Researcher: The binder covers a surface made mostly of loops on a bacterial YbhB/YbcL family Raf kinase inhibitor-like protein. It is a minibinder of 73 residues.

The target sequence is MDISSPAFNDGGFIPDNYTCTSYNLSPPLKWDDVPAGTESFALICDDPDAPFGTWVHWVIFNIPKDVRSLDENVLKVSHLDNGIMQGINSFGKFGYGGPCPPPGSAHHYFFKLYALDKNLRITGEITGEKLISAIKGHILEETQLVGLYRR

The starting design is DEARREAFREAFENFKRLYLPLAAKASSLEEMFAVMEFLMWQFEPEMRRDGVDVEEFRRAFEAEVREQARRRR

Predicted complex (target, then binder):
């Protein structure tokens, strides 16, 4: 399984449009080579370089098994079309919050995609940590796309 | 106006809610302010879009940081 973006290369810089310095849109993503037995996908974007612990930028899950891409600018709500759900990021909001590092060295932003053997039944607000705990034992494969950003 | 005061209040409460767990790990006033500065970088663009006066917000939250430090002594 491979995840990529038409907007930036793996290990490349994330364009300003997908960061707090401009429109703060979620980037477009696509993936392929999905393992047999996949029933849903989950994705977490996080920054382990943040000075006070890993900063979670995006929690999205229950992506249907036949979906192979997300367009840019996913709505910042808890419930999307087709049963897709989003959790609370470290900014305290649903959906995507873009790179917003302090001035200095570039930070690494990991877009981690998980192919899961089930749909998740989750009520209430979920964080990245809670999502990871819920999917343990259900991950068929994981892949990542790394973006860089600095200001 | 009333809309701007409500936006300020909501931003302050959300900022404080995120601040407290991070600052709980701080061992000095300097580190407590470093947490505030990190969060200011994260939220300043949104504050400006929402009509929150960022300099007024900074001054108000600096007072909160000092109050939190006093409670620890």
């Amino acid at each position: 399984m491979d995840i990529s973006s038409p907007a930036f290369n793996d290990g490349g810089f994330i364009p300003d449009n997908y960061t707090c310095t401009s429109y703060n849109l979620s980037p477009p993503l696509k993936w392929d080579d999905v393992p047999a037995g996949t029933e849903s996908f989950a994705l977490i974007c996080d920054d382990p370089d943040a000075p006070f612990g890993t900063w979670v930028h995006w929690v999205i899950f229950n992506i249907p098994k036949d979906v192979r891409s997300l367009d840019e600018n996913v709505l910042k709500v808890s419930h999307l079309d087709n049963g897709i759900m989003q959790g609370i990021n470290s900014f305290g909001k649903f959906g995507y919050g873009g790179p917003c590092p302090p001035p200095g060295s570039a930070h690494h932003y990991f877009f981690k995609l998980y192919a899961l053997d089930k749909n998740l039944r989750i009520t209430g607000e979920i964080t990245g940590e809670k999502l990871i705990s819920a999917i343990k034992g259900h991950i068929l494969e994981e892949t990542q796309l790394v973006g860089l950003y600095r200001r | 106006d009333e809309a701007r005061r409500e936006a300020f209040r909501e931003a302050f409460e959300n900022f404080k809610r995120l601040y407290l767990p991070l600052a709980a790990k701080a061992s000095s006033l300097e580190e407590m302010f470093a947490v505030m500065e990190f969060l200011m970088w994260q939220f300043e663009p949104e504050m400006r879009r929402d009509g929150v006066d960022v300099e007024e917000f900074r001054r108000a939250f600096e007072a909160e940081v000092r109050e939190q430090a006093r409670r620890r002594r």

What does that surface offer?

Modeller: Every structure and every effect on binding discussed here is inferred by computation, and none is observed experimentally. The target presents Trp55 on a strand, with Pro51, Phe52, Phe91 and Cys100 to Pro103 in loops nearby. Cys20, Lys93 and Arg151 complete the site.

The binder meets it mainly with helix 2. Val35 rests on target Phe52, Leu39 on Trp55, and Phe38 on both, as well as Pro51 and Pro102. Binder Trp41 lies against Pro102, Pro103 and Arg151, Gln42 hydrogen-bonds to the Cys100 backbone, Pro45 touches Cys20, and Glu46 pairs with Lys93. Binder Phe43 and, from helix 1, Leu18 meet target Phe91. Each variant is made from the incumbent, the best design so far, and compared with it.

Researcher: What happens with V35A/E46I, both in helix 2?

Modeller: It ranks far worse than the starting design, and no reliable bound arrangement emerges. Alanine offers less surface than valine to target Phe52, and isoleucine cannot form a salt bridge with target Lys93. Either loss could matter, but this variant cannot separate them.

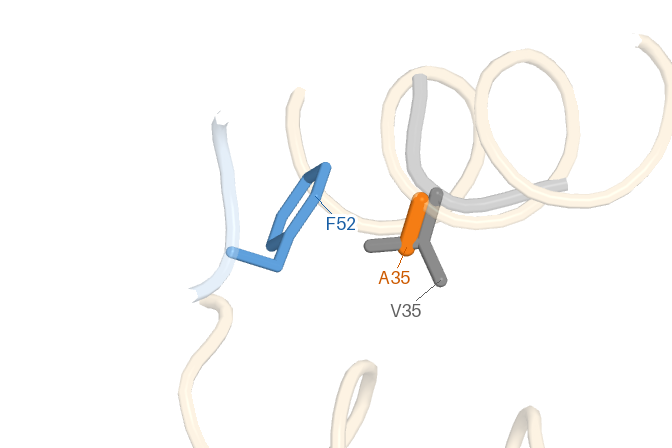
V35A beside target Phe52, with the old side chain gray, the new one orange and target residues blue. Each close-up shows one of several predicted models, with close polar atoms joined by dashes; the text counts only contacts that most of the models share.

Researcher: How about A34I/F38Y, in the same helix?

Modeller: That scores below the incumbent. Ile34 settles against target Phe52, which alanine only grazes. Tyr38 keeps target Pro51, Trp55 and Pro102, but exchanges Phe52 for Ala50, and binder Gln42 loses its backbone hydrogen bond. The hydroxyl may suit this nonpolar patch poorly, or the isoleucine may crowd it.

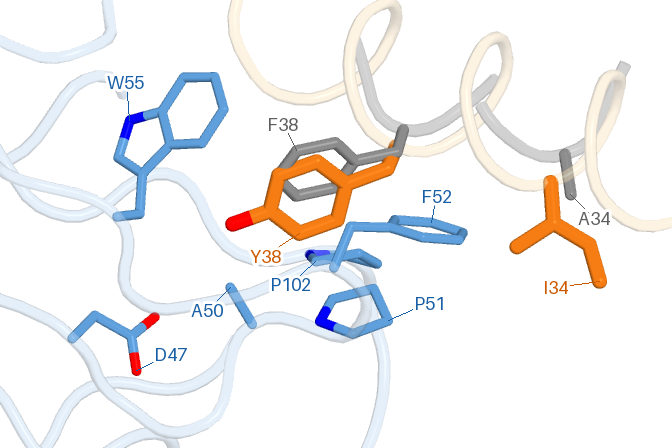
A34I/F38Y among target Ala50, Pro51, Phe52, Trp55 and Pro102.

Researcher: And V35L/L39E?

Modeller: The pair ranks worse. Leu35 still meets target Phe52 and Glu39 still meets target Trp55, while binder Leu18 and Phe43 even pick up contacts. However, a carboxylate now replaces a hydrocarbon beside the tryptophan ring. Shedding water from that charge could be costly, though Leu35 may contribute too.

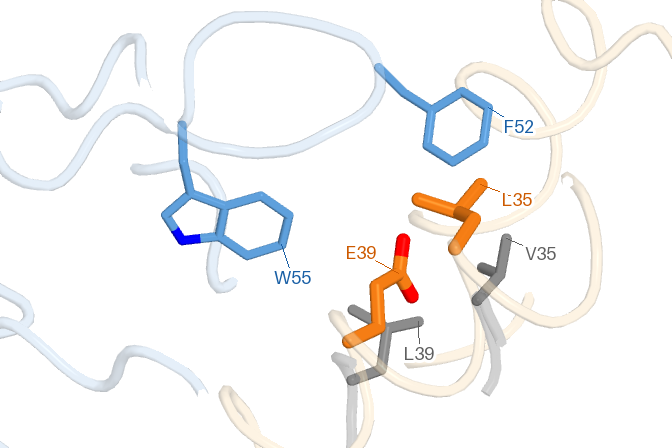
V35L/L39E with target Phe52 and Trp55.

Researcher: What does N14I/Q42F do, with a substitution in each helix?

Modeller: It scores far below the incumbent, and the binder's placement becomes uncertain. Asn14 only brushes target Phe91, whereas Gln42 fits against Phe91 and Cys100 and bonds to the latter's backbone. A phenyl ring lacks that polar group and needs more room. This makes Q42F a plausible cause, without clearing N14I.

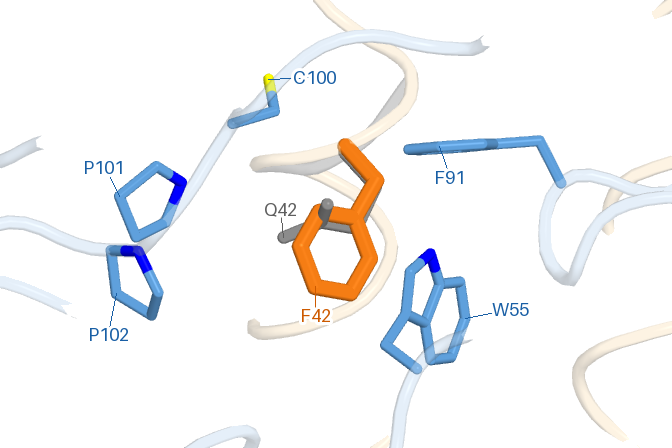
Q42F near target Trp55, Phe91, Cys100 and Pro102.

Researcher: Where does F38I land?

Modeller: It ranks worse. Isoleucine keeps target Pro51 and Phe52 but no longer reaches Trp55 or Pro102. Binder Gln42 also comes away from target Phe91 and Cys100, and new contacts from binder Leu22, Leu39 and Phe43 do not compensate. A shorter, branched side chain seems unable to span the space the ring fills.

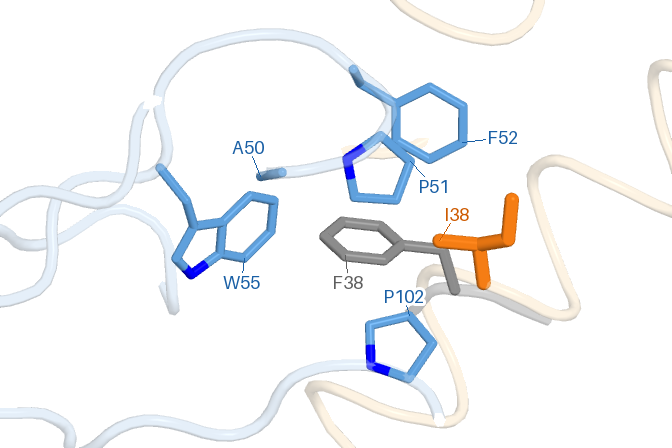
F38I among target Pro51, Phe52, Trp55 and Pro102.

Researcher: What about V35F?

Modeller: This variant scores below the incumbent. Phe35 touches target Phe52 as valine does, but binder Phe38 loses that partner and binder Leu18 leaves target Phe91. Binder Tyr19 gains hydrogen bonds to the backbone of target Ser90 and Phe91. The larger ring probably shifts the binder at the expense of its existing fit.

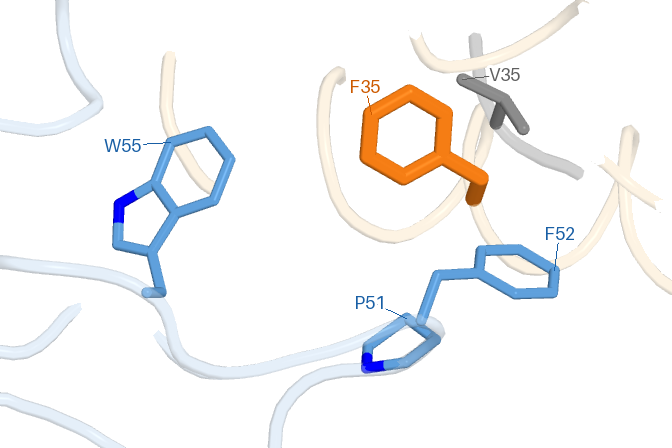
V35F beside target Pro51, Phe52 and Trp55.

Researcher: How does A34W fare?

Modeller: It ranks far worse. Tryptophan lies against target Phe52, and binder Lys25 and Glu31 join it there, with Lys25 also bonding to the backbone. Meanwhile binder Phe38 loses Phe52. My inference is that bulk at 34 disturbs how that loop sits against the helix, whatever contacts it adds.

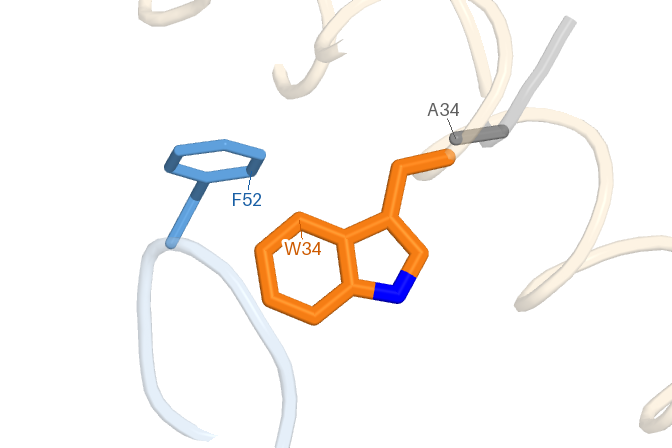
A34W next to target Phe52.

Researcher: And A34F/F43K?

Modeller: The combination scores far below the incumbent and yields no dependable model of the complex. It puts a ring in place of the small alanine near target Phe52, and swaps the aromatic partner of target Phe91 for a flexible, charged lysine. Either could spoil the fit.

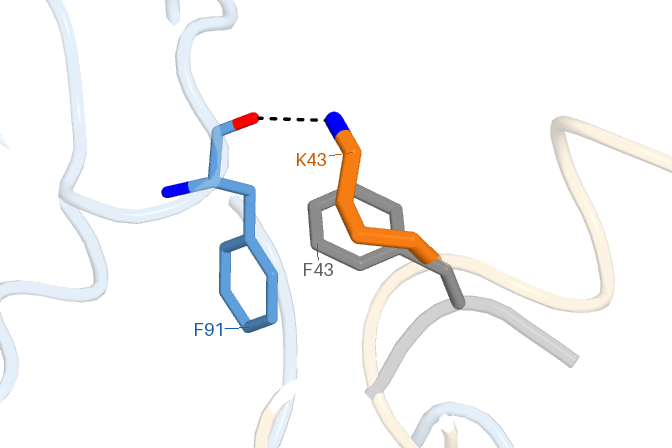
F43K beside target Phe91.

Researcher: What does L39E do alone?

Modeller: By itself it ranks worse. Glutamate remains against target Trp55, but binder Phe38 slips off target Phe52. So this substitution needs no help from V35L to lower the ranking, which supports the idea that the tryptophan prefers an uncharged neighbour at 39.

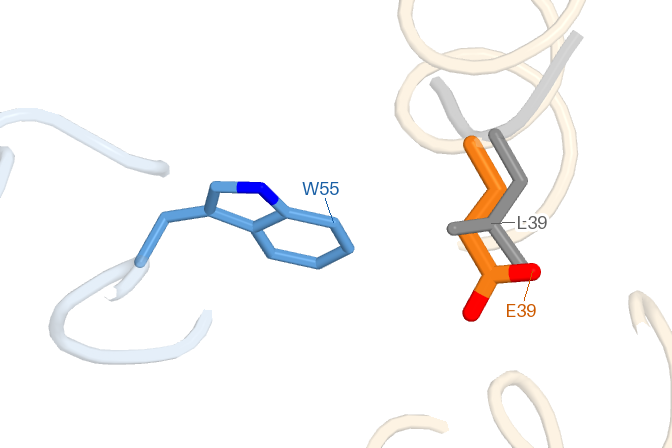
L39E against target Trp55.

Researcher: What comes of L18I/P45F, in helices 1 and 2?

Modeller: It scores above the starting design and becomes the incumbent. Ile18 keeps target Phe91 and also reaches Trp55. Phe45 keeps target Cys20 and extends to Thr21, and removing a proline may relieve strain in the helix. Binder Gln42 loses its bond to the Cys100 backbone, so that bond appears dispensable. Both substitutions carry forward, with the credit unassigned.

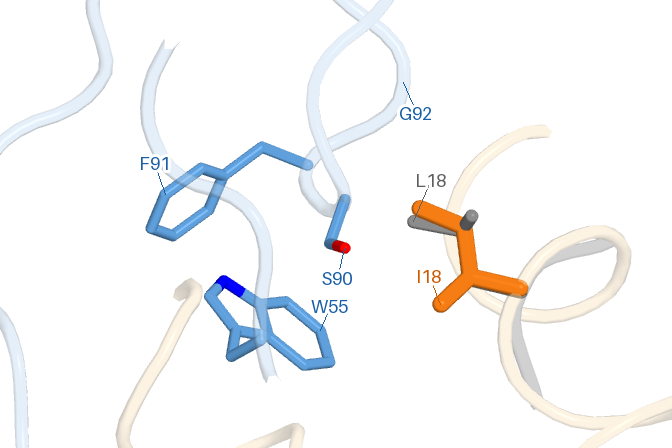
L18I near target Trp55, Ser90, Phe91 and Gly92.

Researcher: How does E44Q, in helix 2, compare with that?

Modeller: It ranks worse. Both glutamate and glutamine barely reach target Arg151, and binder Phe45 gains a contact with it, so the contacts explain little. Removing a negative charge near an arginine may weaken a longer-range attraction.

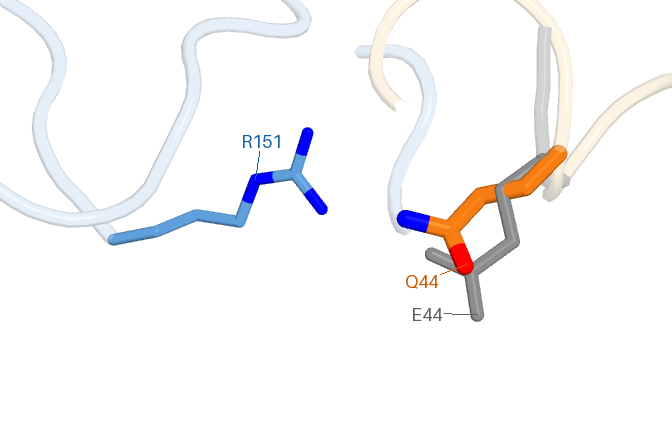
E44Q near target Arg151.

Researcher: And F43Y/E46Q?

Modeller: Together they score below the incumbent. Tyr43 stays on target Phe91 and adds a hydrogen bond to its backbone, while Gln46 gives up the salt bridge and scarcely meets target Lys93. The lost charge pair may outweigh the new bond, or the hydroxyl may carry its own cost.

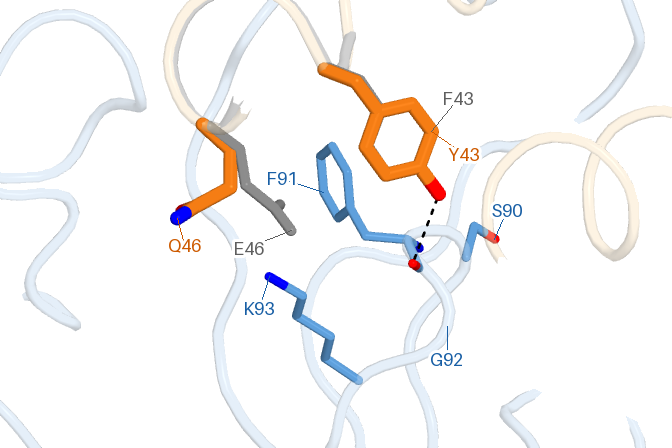
F43Y/E46Q with target Ser90, Phe91, Gly92 and Lys93.

Researcher: What is the result for F38L?

Modeller: Leucine ranks worse. It retains target Pro51 and Phe52 but loses Ala50, Trp55 and Pro102, and binder Gln42 leaves target Cys100. The pattern closely resembles that of isoleucine, including the contacts gained by neighbours. Being hydrophobic is apparently insufficient here without the ring's reach and flat shape.

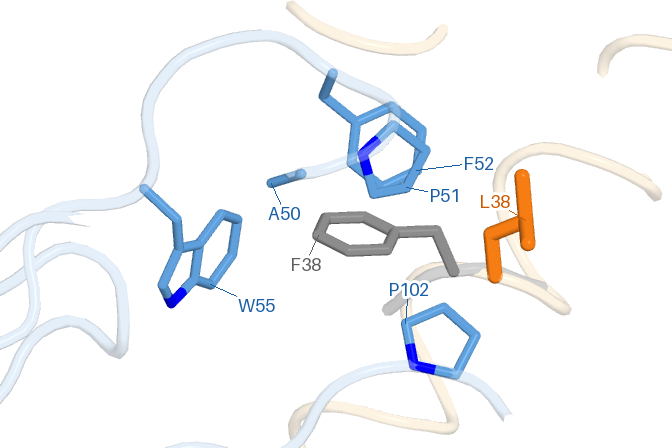
F38L among target Ala50, Pro51, Phe52, Trp55 and Pro102.

Researcher: What about L39F/E44N?

Modeller: That scores far below the incumbent. Phe39 still lies on target Trp55, while Asn44 loses even the faint contact with target Arg151. Crowding at 39 and the missing charge at 44 are both possible reasons, but these small contact changes do not account for so large a drop.

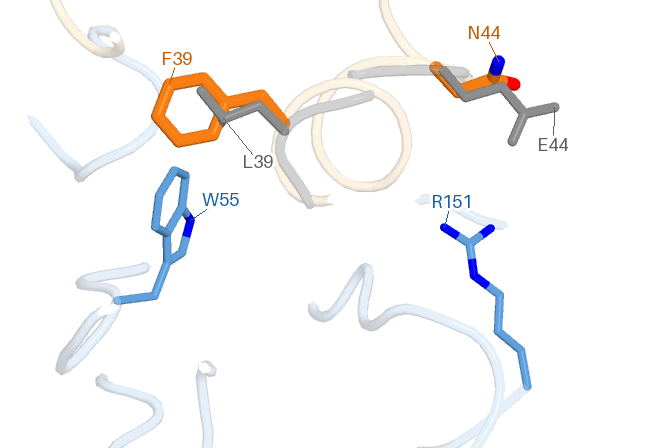
L39F/E44N with target Trp55 and Arg151.

Researcher: How does Q42E/E46V do?

Modeller: It ranks worse. Glu42 keeps glutamine's contacts with target Trp55, Phe91 and Cys100, and adds a hydrogen bond to Trp55. Val46 has no lasting contact, so the salt bridge to target Lys93 goes. That loss could be responsible, as could placing a charge among aromatic rings.

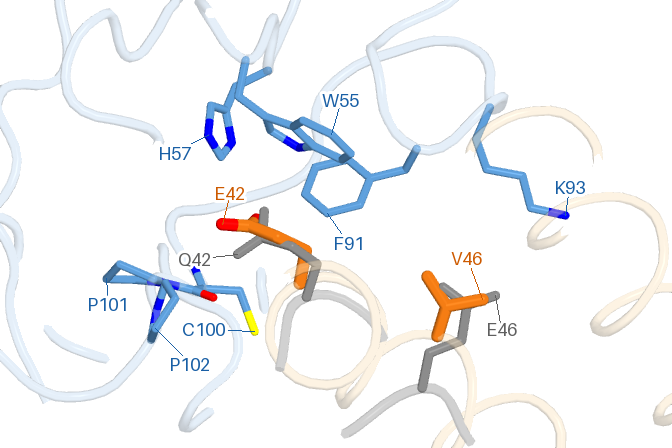
Q42E/E46V near target Trp55, Phe91, Lys93 and Cys100.

Researcher: And A34Y?

Modeller: Tyrosine scores far below the incumbent, although it packs against target Pro51 and Phe52 and binder Gln42 regains its bond to the Cys100 backbone. The contacts alone would not suggest this. Taken with the tryptophan result, it implies that position 34 has little room for a ring.

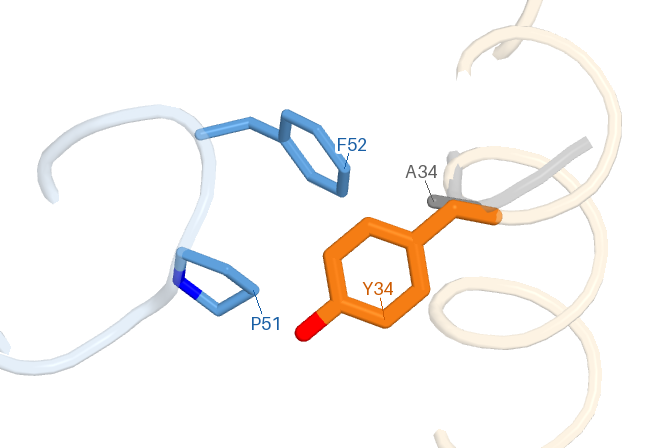
A34Y beside target Pro51 and Phe52.

Researcher: What happens with A11N, in helix 1?

Modeller: It ranks better and is kept in the new incumbent. Neither alanine nor asparagine makes a stable contact with the target, so the effect is presumably indirect, perhaps a small change in how the helices sit. Binder Phe45 gains target Tyr23, and binder Arg48 bonds to the backbone of target Cys20. Binder Ile18 and Gln42 leave target Phe91, and the Glu46 salt bridge disappears, so that charge pair is not essential in every arrangement.

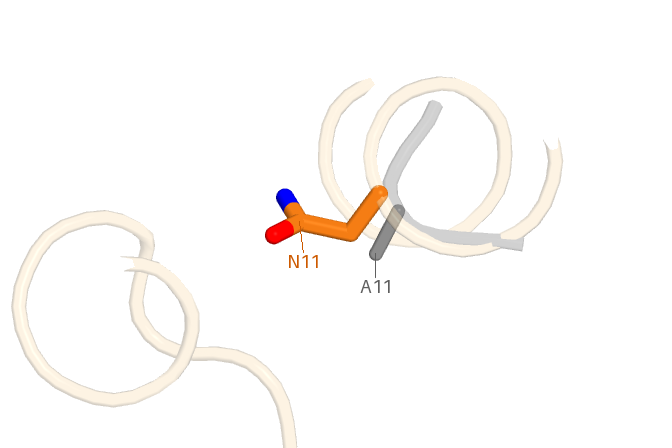
A11N on the binder, with no target residue close enough to be drawn.

Researcher: Where does R17F/F45A stand?

Modeller: It scores below the incumbent. Phe17 loses arginine's glancing contact with target Gly92. Phe45 covers target Cys20, Tyr23 and Asn24, whereas alanine hardly reaches Cys20. Binder Arg48 loses its backbone bond, and binder Glu44 loses the salt bridge it makes with target Arg151 in the incumbent. The Glu46 bridge returns without rescuing the design. Losing the ring at 45 is the likelier cause, though it is not isolated.

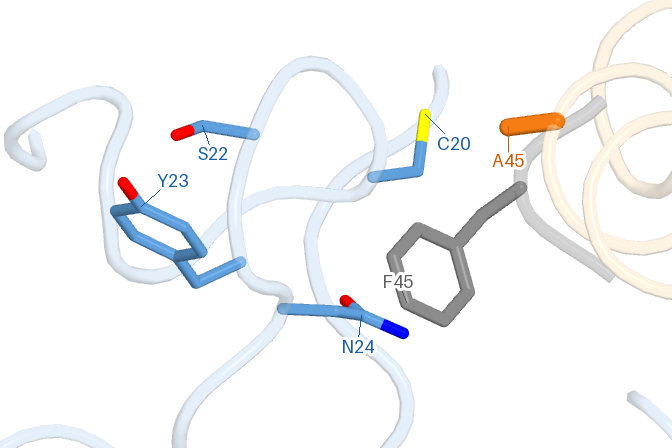
F45A near target Cys20, Ser22, Tyr23 and Asn24.

Researcher: And E44D/F45Y?

Modeller: It ranks about level, so the incumbent stays. Asp44 preserves the salt bridge with target Arg151, and Tyr45 keeps target Cys20 and Asn24 while losing Tyr23. Retaining an acid and an aromatic ring seems to be enough at these positions.

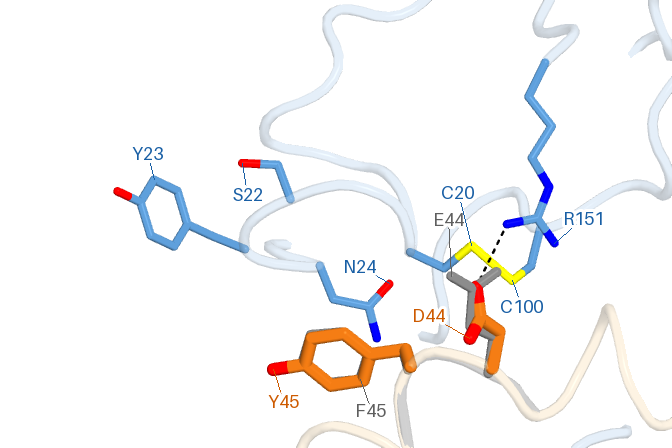
E44D/F45Y with target Cys20, Tyr23, Asn24 and Arg151.

Researcher: Which design comes out best overall?

Modeller: The one carrying A11N/L18I/P45F, which ranks far better than the start and has a confidently predicted interface. In that model, binder Asn14 also hydrogen-bonds to the backbone of target Phe91, while binder Arg49 lies near target Lys93, a possibly unfavorable pairing of like charges.

Its sequence is DEARREAFRENFENFKRIYLPLAAKASSLEEMFAVMEFLMWQFEFEMRRDGVDVEEFRRAFEAEVREQARRRR

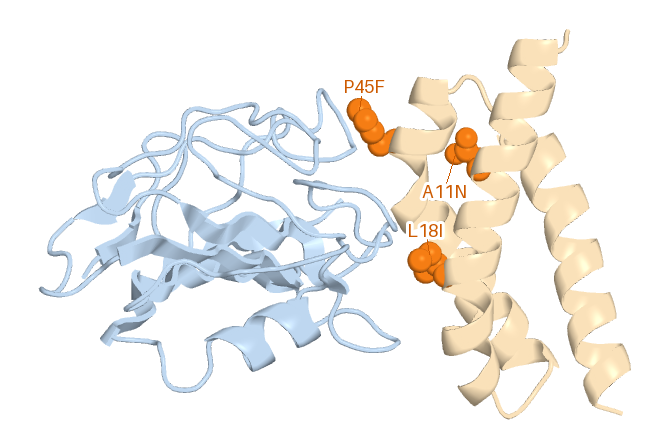
The whole final complex, with the target pale blue, the binder pale orange and the side chains that differ from the start as orange spheres.

Researcher: So what does this target want from a binder?

Modeller: The predictions favor a closely fitted, largely nonpolar helix face. At its centre is binder Phe38, spanning target Ala50, Pro51, Phe52, Trp55 and Pro102. Around it they favor moderate side chains: Val35 on target Phe52, and Leu39, Ile18 and Gln42 on target Trp55. The best design also keeps Phe43 on target Phe91 and Trp41 against target Pro102, Pro103 and Arg151, though no variant tests Trp41.

Toward the edge, they favor an aromatic ring at binder position 45 for the Cys20 loop and an acid at 44 facing target Arg151. Asn11 helps without touching the target. Glu46 is prudent to keep, since every variant replacing it ranks worse, though each has another substitution too.

The predictions disfavor large rings at 34 and 35, leucine or isoleucine at 38, and glutamate at 39. Extra contacts or hydrogen bonds often accompany a worse ranking here, so preserving the fit around target Phe52 and Trp55 appears to matter more than adding to them.